How do you grip a protein whose surface is partly sheet and partly loop? That is the problem posed by our target, a ferredoxin-like protein from Cyanobacteriota. Its strands offer a mixture of greasy and charged side chains, while a long loop near its N-terminus offers hydrophobic residues and backbone groups that can take hydrogen bonds. Every structure and every claim about binding here comes from computational prediction, not measurement.

Here is the target: MSNITQPSNFPIIDQPSSSRCVRVCQNRTCKKQGAAKVFAAFTALPIPDVTVTASSCLGQCGNGPMVLVLPDMVWYSGVKPHEVSLLIENHLLGGQRVKQMLYYRFHPQK

And here is our starting point, a minibinder of 80 residues: SGMSEEEEMEQMMILMTYQSAMDDMEDEIEEMSPARLRYAIRILRIAYRLFRARLRGRFARRAYRIYRRVYRRLVAALRR

A model of the two together, with the target as the first chain:
């Protein structure tokens, strides 16, 4: 069951419940890069304590499909449908960012 | 004052994160109960204060415009 239609907290700030929101860009440019399949992959199975929402333009669409995880404020770029399970398992369930998928402009690796 | 390229990208990241979260809240307004609307207004104010503290110049001004737009819509919805 998808969490998209259920009421959720607004995870823009650090929340005690560990609720997360995954925003998947569905802007025209991101859709040409496969974002519809990325969104479908995120919503294929329910993810505990995670709401997945479609997003309008995230302002970075040349680097899509773009995915933003809140409240973590973590941006992923170039996300392919087959990589979604890695994001779910490692970041959303496991608490570890997937470093190779981070959007380099917002998350530079010093 | 002038910002480096790295500082501008960080400012952009912060602003775009705020915008994305507020767009998500705004998209739900028509489906919100009065209790959820009151909760959303509280969250909107808290989030704005947190994000505003990290923003400067044109990025701060844009965040304020987003805040004001969403606030007005939430209040209007609550009064119906």
């Amino acid at each position: 069951m998808s969490n998209i239609t259920q009421p959720s907290n607004f995870p823009i700030i650090d929340q005690p419940s560990s609720s997360r929101c995954v925003r998947v860009c569905q802007n025209r440019t991101c859709k040409k890069q496969g974002a519809a399949k990325v969104f479908a992959a995120f919503t294929a199975l329910p993810i505990p304590d995670v709401t997945v929402t479609a997003s309008s333009c995230l302002g970075q669409c040349g680097n899509g499909p773009m995915v933003l995880v809140l409240p973590d404020m973590v941006w992923y770029s170039g996300v392919k449908p087959h990589e979604v399970s890695l994001l779910i398992e490692n970041h959303l369930l496991g608490g570890q960012r997937v470093k190779q998928m981070l959007y380099y402009r917002f998350h530079p690796q010093k | 004052s002038g910002m480096s390229e790295e500082e501008e990208m960080e400012q952009m990241m912060i602003l775009m994160t705020y915008q994305s979260a507020m767009d998500d809240m705004e998209d739900e307004i028509e489906e919100m109960s009065p209790a959820r609307l009151r909760y959303a207004i509280r969250i909107l104010r808290i989030a704005y204060r947190l994000f505003r503290a990290r923003l400067r110049g044109r990025f701060a001004r844009r965040a304020y415009r987003i805040y004001r737009r969403v606030y007005r819509r939430l209040v209007a919805a609550l009064r119906r």

The binder uses two helices. On helix 1, M9, M12, M13, M16 and T17 cover a target patch made of M73, W75, R105 and F106, while S20 and D24 meet the target's R23. Helix 2, helped by A21, M25 and M32, holds the target's loop at F10, I12 and I13. Every change we make is in the binder.

After Y39F and A47G, the binder is predicted to hold the target more loosely than the starting design does. Both sit on helix 2, where Y39 lies against the target's F10 and A47 grazes I13. The variant has no reliable pose, so we have no new contacts to read. Glycine may loosen the helix, but we cannot separate that from the lost hydroxyl.

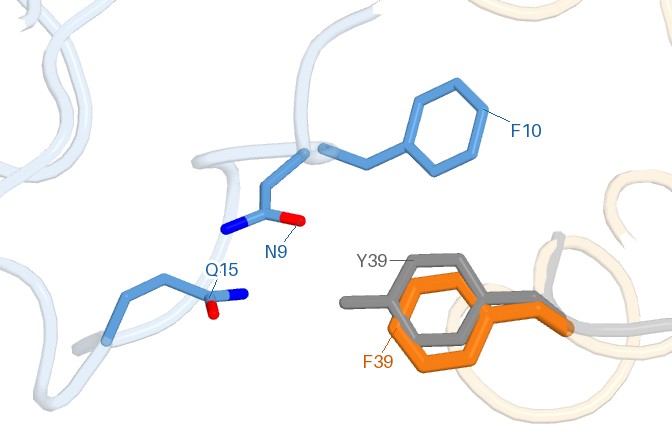
Y39F near target N9, F10 and Q15, with the variant laid onto the earlier pose, the old side chain gray, the new one orange and the target's residues blue. Dashes in these pictures mark polar contacts in a single prediction; the discussion ignores those that don't recur across predictions.

Predicted binding by the M13Y, A21F variant trails that of the starting design. On helix 1, M13 rests on the target's W75 and F106, and A21 on I12. With rings at both positions, the binder's placement becomes uncertain, perhaps because these spaces cannot take rigid bulk.

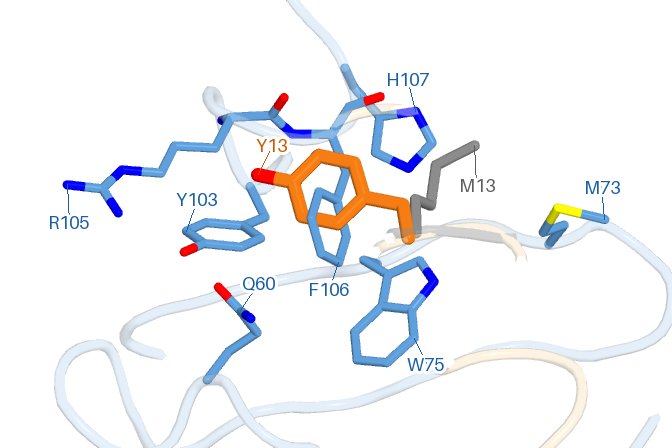
M13Y, overlaid on the earlier pose, among target residues including M73, W75 and F106.

Once M22L, L50R and F51Y are made, the modelled interaction is greatly strengthened. Y51 keeps the phenylalanine's packing against the target's I12 and M73 and adds a hydrogen bond to the backbone of I12. L22 brushes I12, where methionine made no lasting contact, and R50 trades leucine's packing on I13 for a light touch on I13 and D14. The hydrogen bond is a tempting explanation, but the changes arrive together. We carry all three forward as the best design so far.

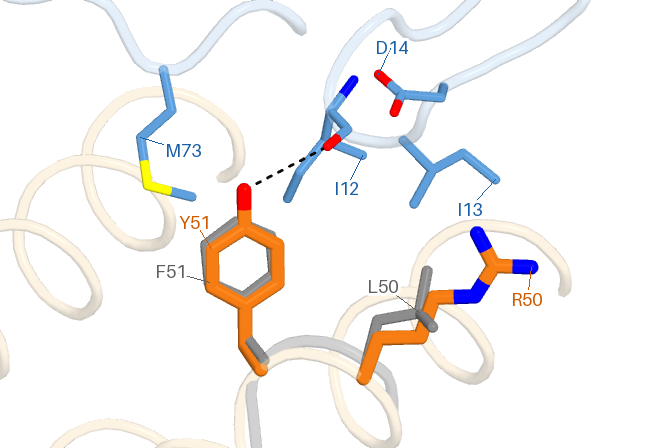
F51Y and L50R beside target I12, I13, D14 and M73.

With I14L, T17R and L22P, the binder is expected to hold on far more loosely than the best design so far. I14 and L22 make only glancing contacts, but T17 packs against the target's M73 and hydrogen-bonds to W75. No convincing pose emerges. Arginine may not fit the threonine's place, and proline, lacking a backbone NH, probably disrupts helix 1.

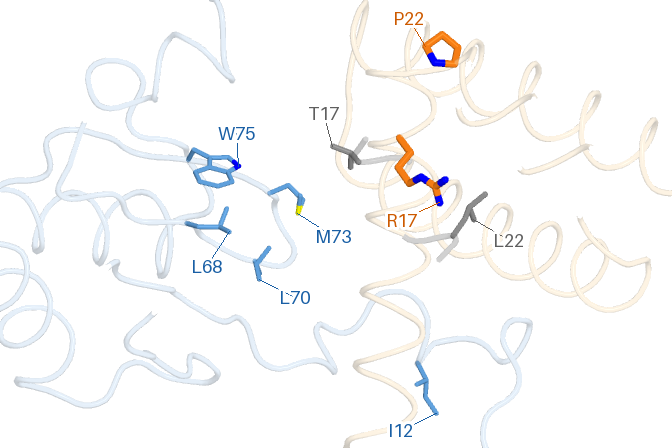
T17R and L22P with target I12, L68, L70, M73 and W75.

The M9L, D24T, Y51F variant resembles the best design so far in computed binding. L9 eases away from the target's R105 and F106. T24 still lies against R23 but gives up the salt bridge, and F51 loses both the backbone hydrogen bond and M73. Meanwhile, the binder's M16 picks up G59 and Q60. So neither polar interaction looks indispensable, although that new packing may compensate. We keep the design we had.

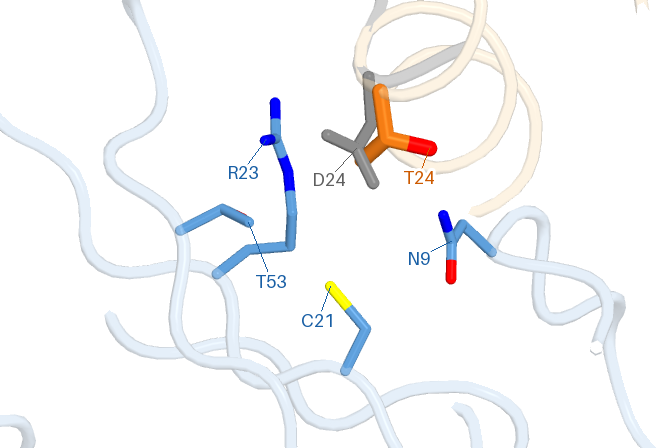
D24T near target N9, C21, R23 and T53.

Make M16Y and D24L, and the predicted interaction becomes much stronger. Y16 keeps methionine's contact with the target's W75 and extends to G59, where the absence of a side chain can let a ring lie close. L24 replaces the salt bridge with packing against P11, C21, R23 and T53. Why might that help? Arginine has a greasy stem, and covering it and its neighbours may be worth more than an exposed charge pair.

Elsewhere, the binder's A21 reaches L70, R36 hydrogen-bonds to S8 and Y39 meets P7, while I46 loses its packing on I13. The two changes share the credit, and this becomes the best design so far.

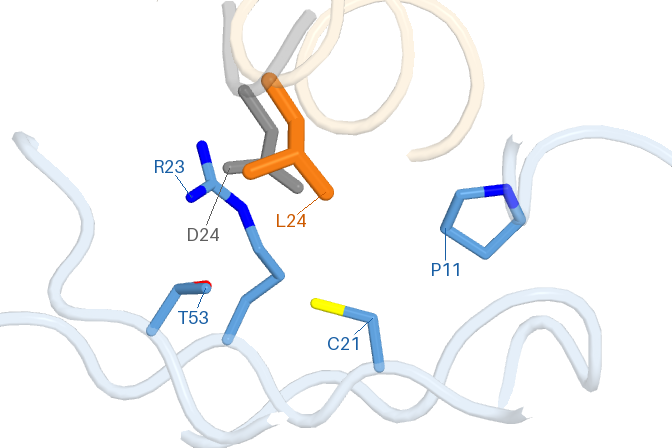
D24L with target P11, C21, R23 and T53.

After I14V, A21V and D23E, the modelled grip is about as tight as that of the best design so far. V14 skims the target's M73 just as isoleucine does, and V21 adds I13 to its contacts with I12 and L70. E23 reaches farther than aspartate, forming a salt bridge with R23 and hydrogen bonds with S55 and S56. But some packing disappears at F106, I12 and P11, and polar groups must shed water to pair up, so the gains may simply cancel. We leave these changes behind.

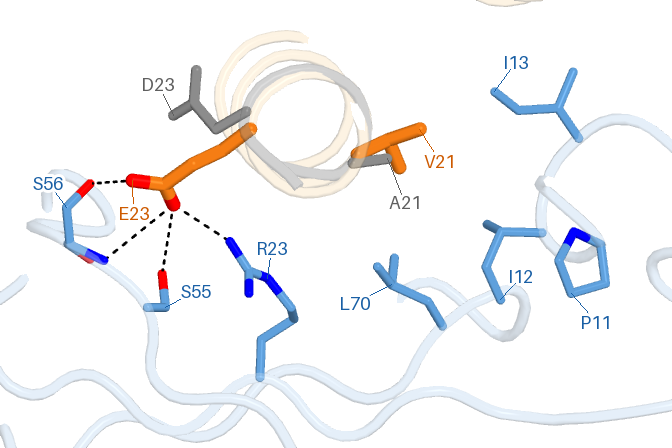
A21V and D23E with target residues including I12, I13, R23, S55, S56 and L70.

Predicted binding with Y16T, R36K and Y39R falls short of the best design so far. T16 touches the target's L58, W75 and F106 but leaves G59. K36 stays on F10 without arginine's hydrogen bonds to S8, and R39 gives up tyrosine's hold on P7, N9 and F10. New packing elsewhere apparently cannot make up for the lost rings and the weaker hold on the loop.

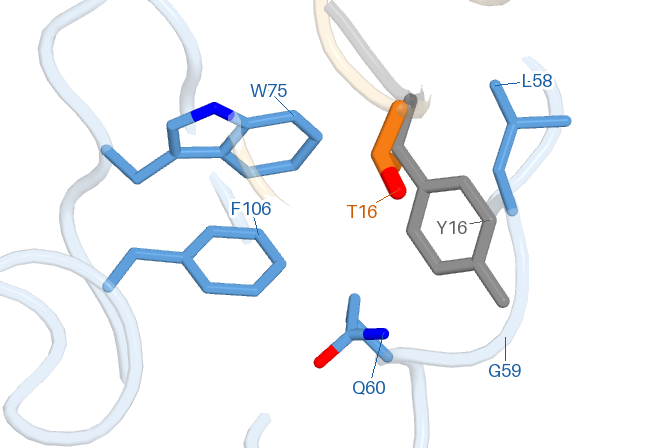
Y16T among target L58, G59, Q60, W75 and F106.

Once M13V and L22F are made, the computed interaction is badly undermined. In the best design so far, M13 spans the target's M73, W75 and F106, and L22 sits against I12. The variant finds no dependable pose. Valine is short and a poorer helix former, while phenylalanine may crowd the loop; either could be responsible.

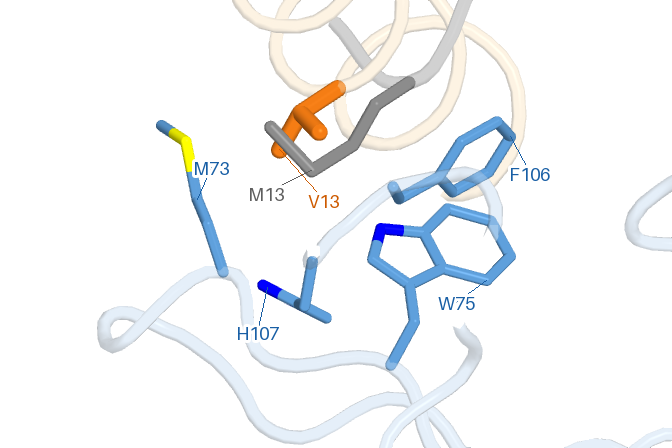
M13V facing target M73, W75, F106 and H107.

After I14M, E28D and A47I, the predicted hold is far looser than in the best design so far. M14 packs more fully on the target's M73, and D28 loses glutamate's faint contact with F10. I47 meets P11, whereas alanine meets I12. The whole binder shifts, with A21 and L22 also leaving I12, which suggests that extra bulk at 47 may displace it.

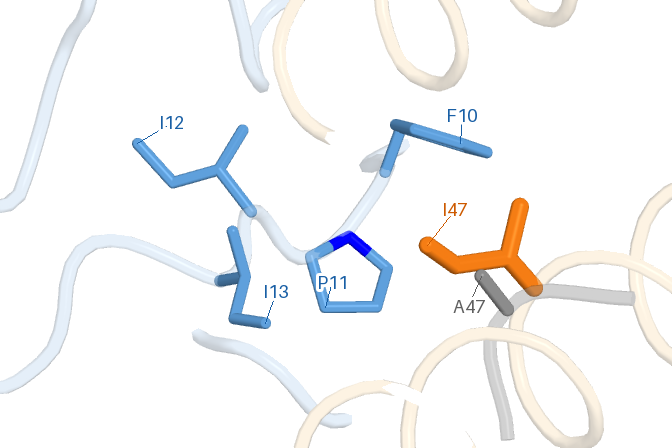
A47I beside target F10, P11, I12 and I13.

The I14L, Y16H, Y39F variant lags far behind the best design so far in modelled binding. Position 14 is marginal, but histidine puts a smaller, more polar ring where Y16 covers the target's G59 and W75, and F39 cannot make tyrosine's hydrogen bond to N9. With no trustworthy pose, we cannot say which matters.

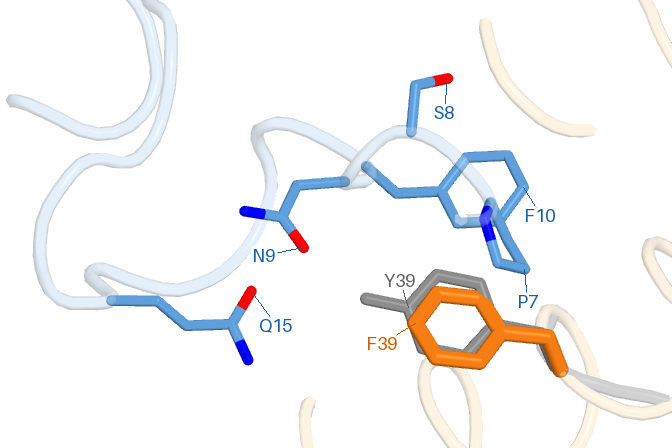
Y39F, superimposed on the earlier pose, near target P7, S8, N9, F10 and Q15.

With D23Q, M25F and A40Y, the predicted interaction weakens. Q23 gains hydrogen bonds to the target's R23, S55 and S56, and both new rings pack on F10, as their predecessors do. Yet the binder's A21 loses I12 and L70, and L22 loses I12. Crowding around F10 may be prying these contacts apart.

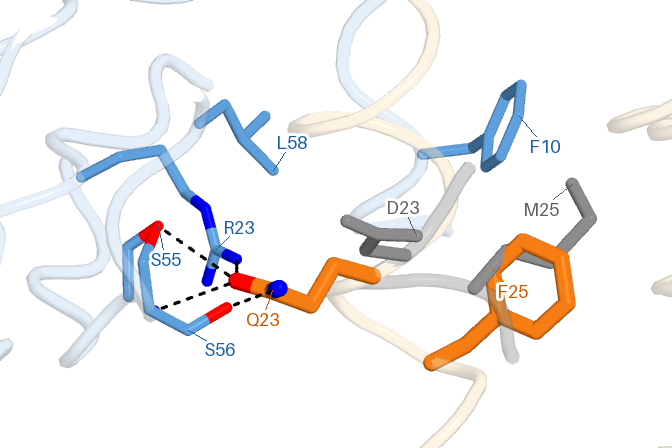
D23Q and M25F with target F10, R23, S55, S56 and L58.

After L24I, R36A and I46L, the binder is expected to hold on much more loosely than the best design so far, and its position is unresolved. Alanine cannot reproduce R36's hydrogen bonds to the target's S8 or its reach to F10. Isoleucine at 24 has a different shape from the leucine lying against R23, and I46 only skirts I13. The loss at 36 is a plausible cause, but an unproven one.

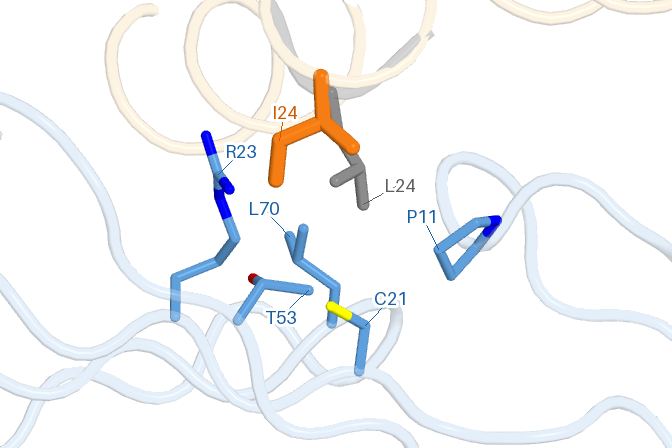
L24I, placed on the earlier pose, with target P11, C21, R23, T53 and L70.

Computed binding by the Y39E, A40L, A47E variant falls far below that of the best design so far. The original residues all pack against the target's loop, at P7, F10 or I12. None of the replacements keeps a stable contact, and the pose moves. Carboxylates are likely poor partners for this greasy stretch.

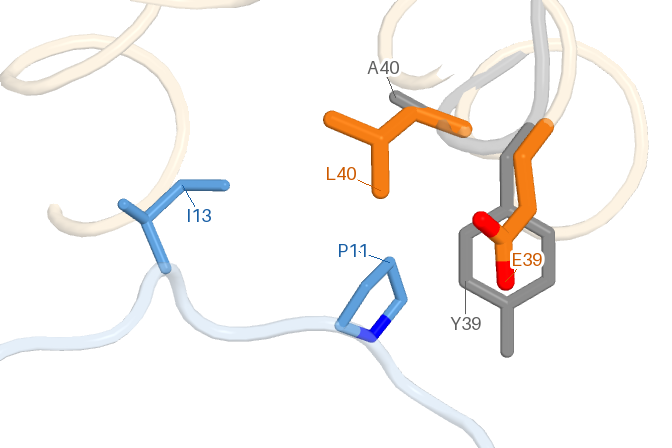
Y39E and A40L near target P11 and I13, with the old binder laid onto the new pose.

Once Y16F and E28Q are made, the predicted interaction stays about level with the best design so far. F16 keeps the target's G59 and W75 and adds Q60, while Q28 remains at the fringe, near P7 and F10. The ring at 16 thus seems to matter more than its hydroxyl. The hydrogen bonds from the binder's R36 and Y39 vanish too, without evident cost. We do not adopt the pair.

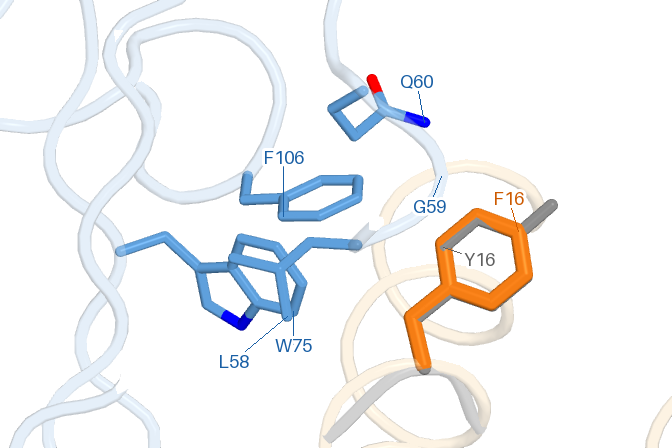
Y16F among target L58, G59, Q60, W75 and F106.

With Y16N, L24F and Y51I, the modelled hold is far weaker than in the best design so far, and no clear pose survives. These changes remove the ring on the target's W75, enlarge the side chain against R23, and remove the ring on I12 and M73. Disturbing all those patches together prevents us from blaming any one.

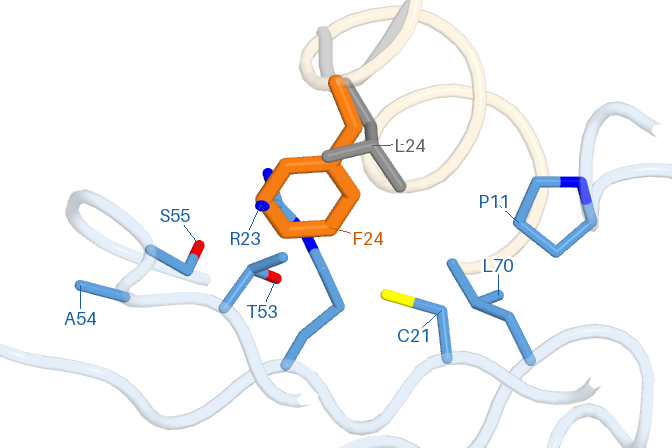
L24F, overlaid on the earlier pose, with target residues including P11, C21, R23 and T53.

Predicted binding by the L24V, Y39F variant is comparable to that of the best design so far, which we keep. V24 retains only the target's R23, and F39 packs on P7, N9 and F10 without a hydrogen bond. Leucine's wider reach therefore seems optional, and the earlier losses involving Y39F may owe more to its companion changes.

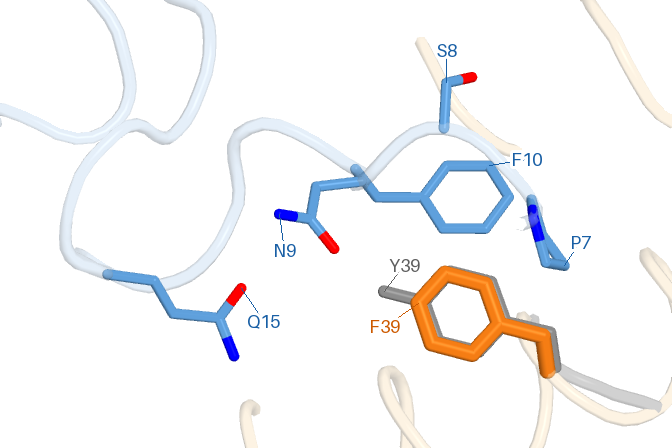
Y39F beside target P7, S8, N9, F10 and Q15.

Make M25L and A40L, and the computed interaction is weakened. L25 still packs on the target's F10, but L40, though larger than alanine, hardly touches it. The binder also loses packing on L70, I12 and P11. Again, enlarging position 40 may spoil the fit around the loop.

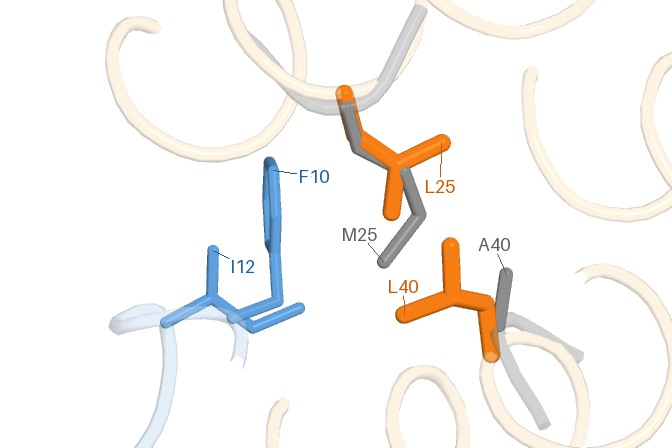
M25L and A40L near target F10 and I12.

Our best design overall, then, carries M16Y, M22L, D24L, L50R and F51Y. It is predicted to bind far better than the start, with a confidently modelled interface.

Here is its sequence: SGMSEEEEMEQMMILYTYQSALDLMEDEIEEMSPARLRYAIRILRIAYRRYRARLRGRFARRAYRIYRRVYRRLVAALRR

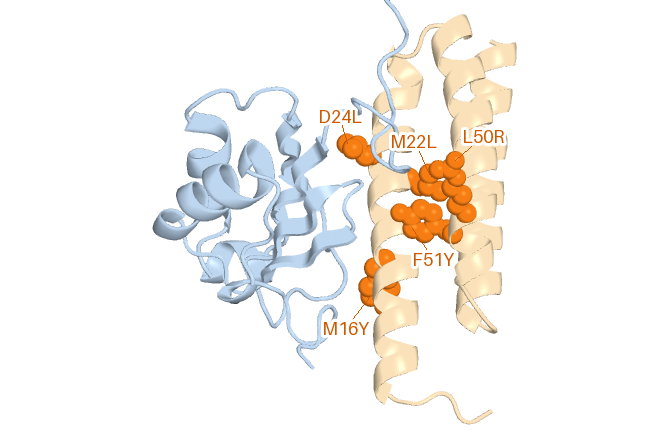
The final complex, with the target pale blue, the binder pale orange and the side chains that differ from the start as orange spheres.

So what does this target want? The predictions favor a close, largely hydrophobic fit along both helices. On helix 1, that means a flexible methionine at 13 and a small threonine at 17 against the target's M73 and W75, with tyrosine or phenylalanine at 16 over W75 and G59. It means something small at 21, and leucine or valine at 24 against the target's R23.

Around the target's loop, they favor keeping M25 and R36, an aromatic ring at 39 for F10, another at 51 for I12, and alanines at 40 and 47 that let helix 2 come close. The tyrosine hydroxyls appear optional, and extra hydrogen bonds from position 23 bring no net predicted gain.

Because the changes come in groups, the warnings are inferences. The predictions argue against bulk at 21, 40 and 47, charges at 39 and 47, small polar residues at 16, and proline or glycine within the binding helices.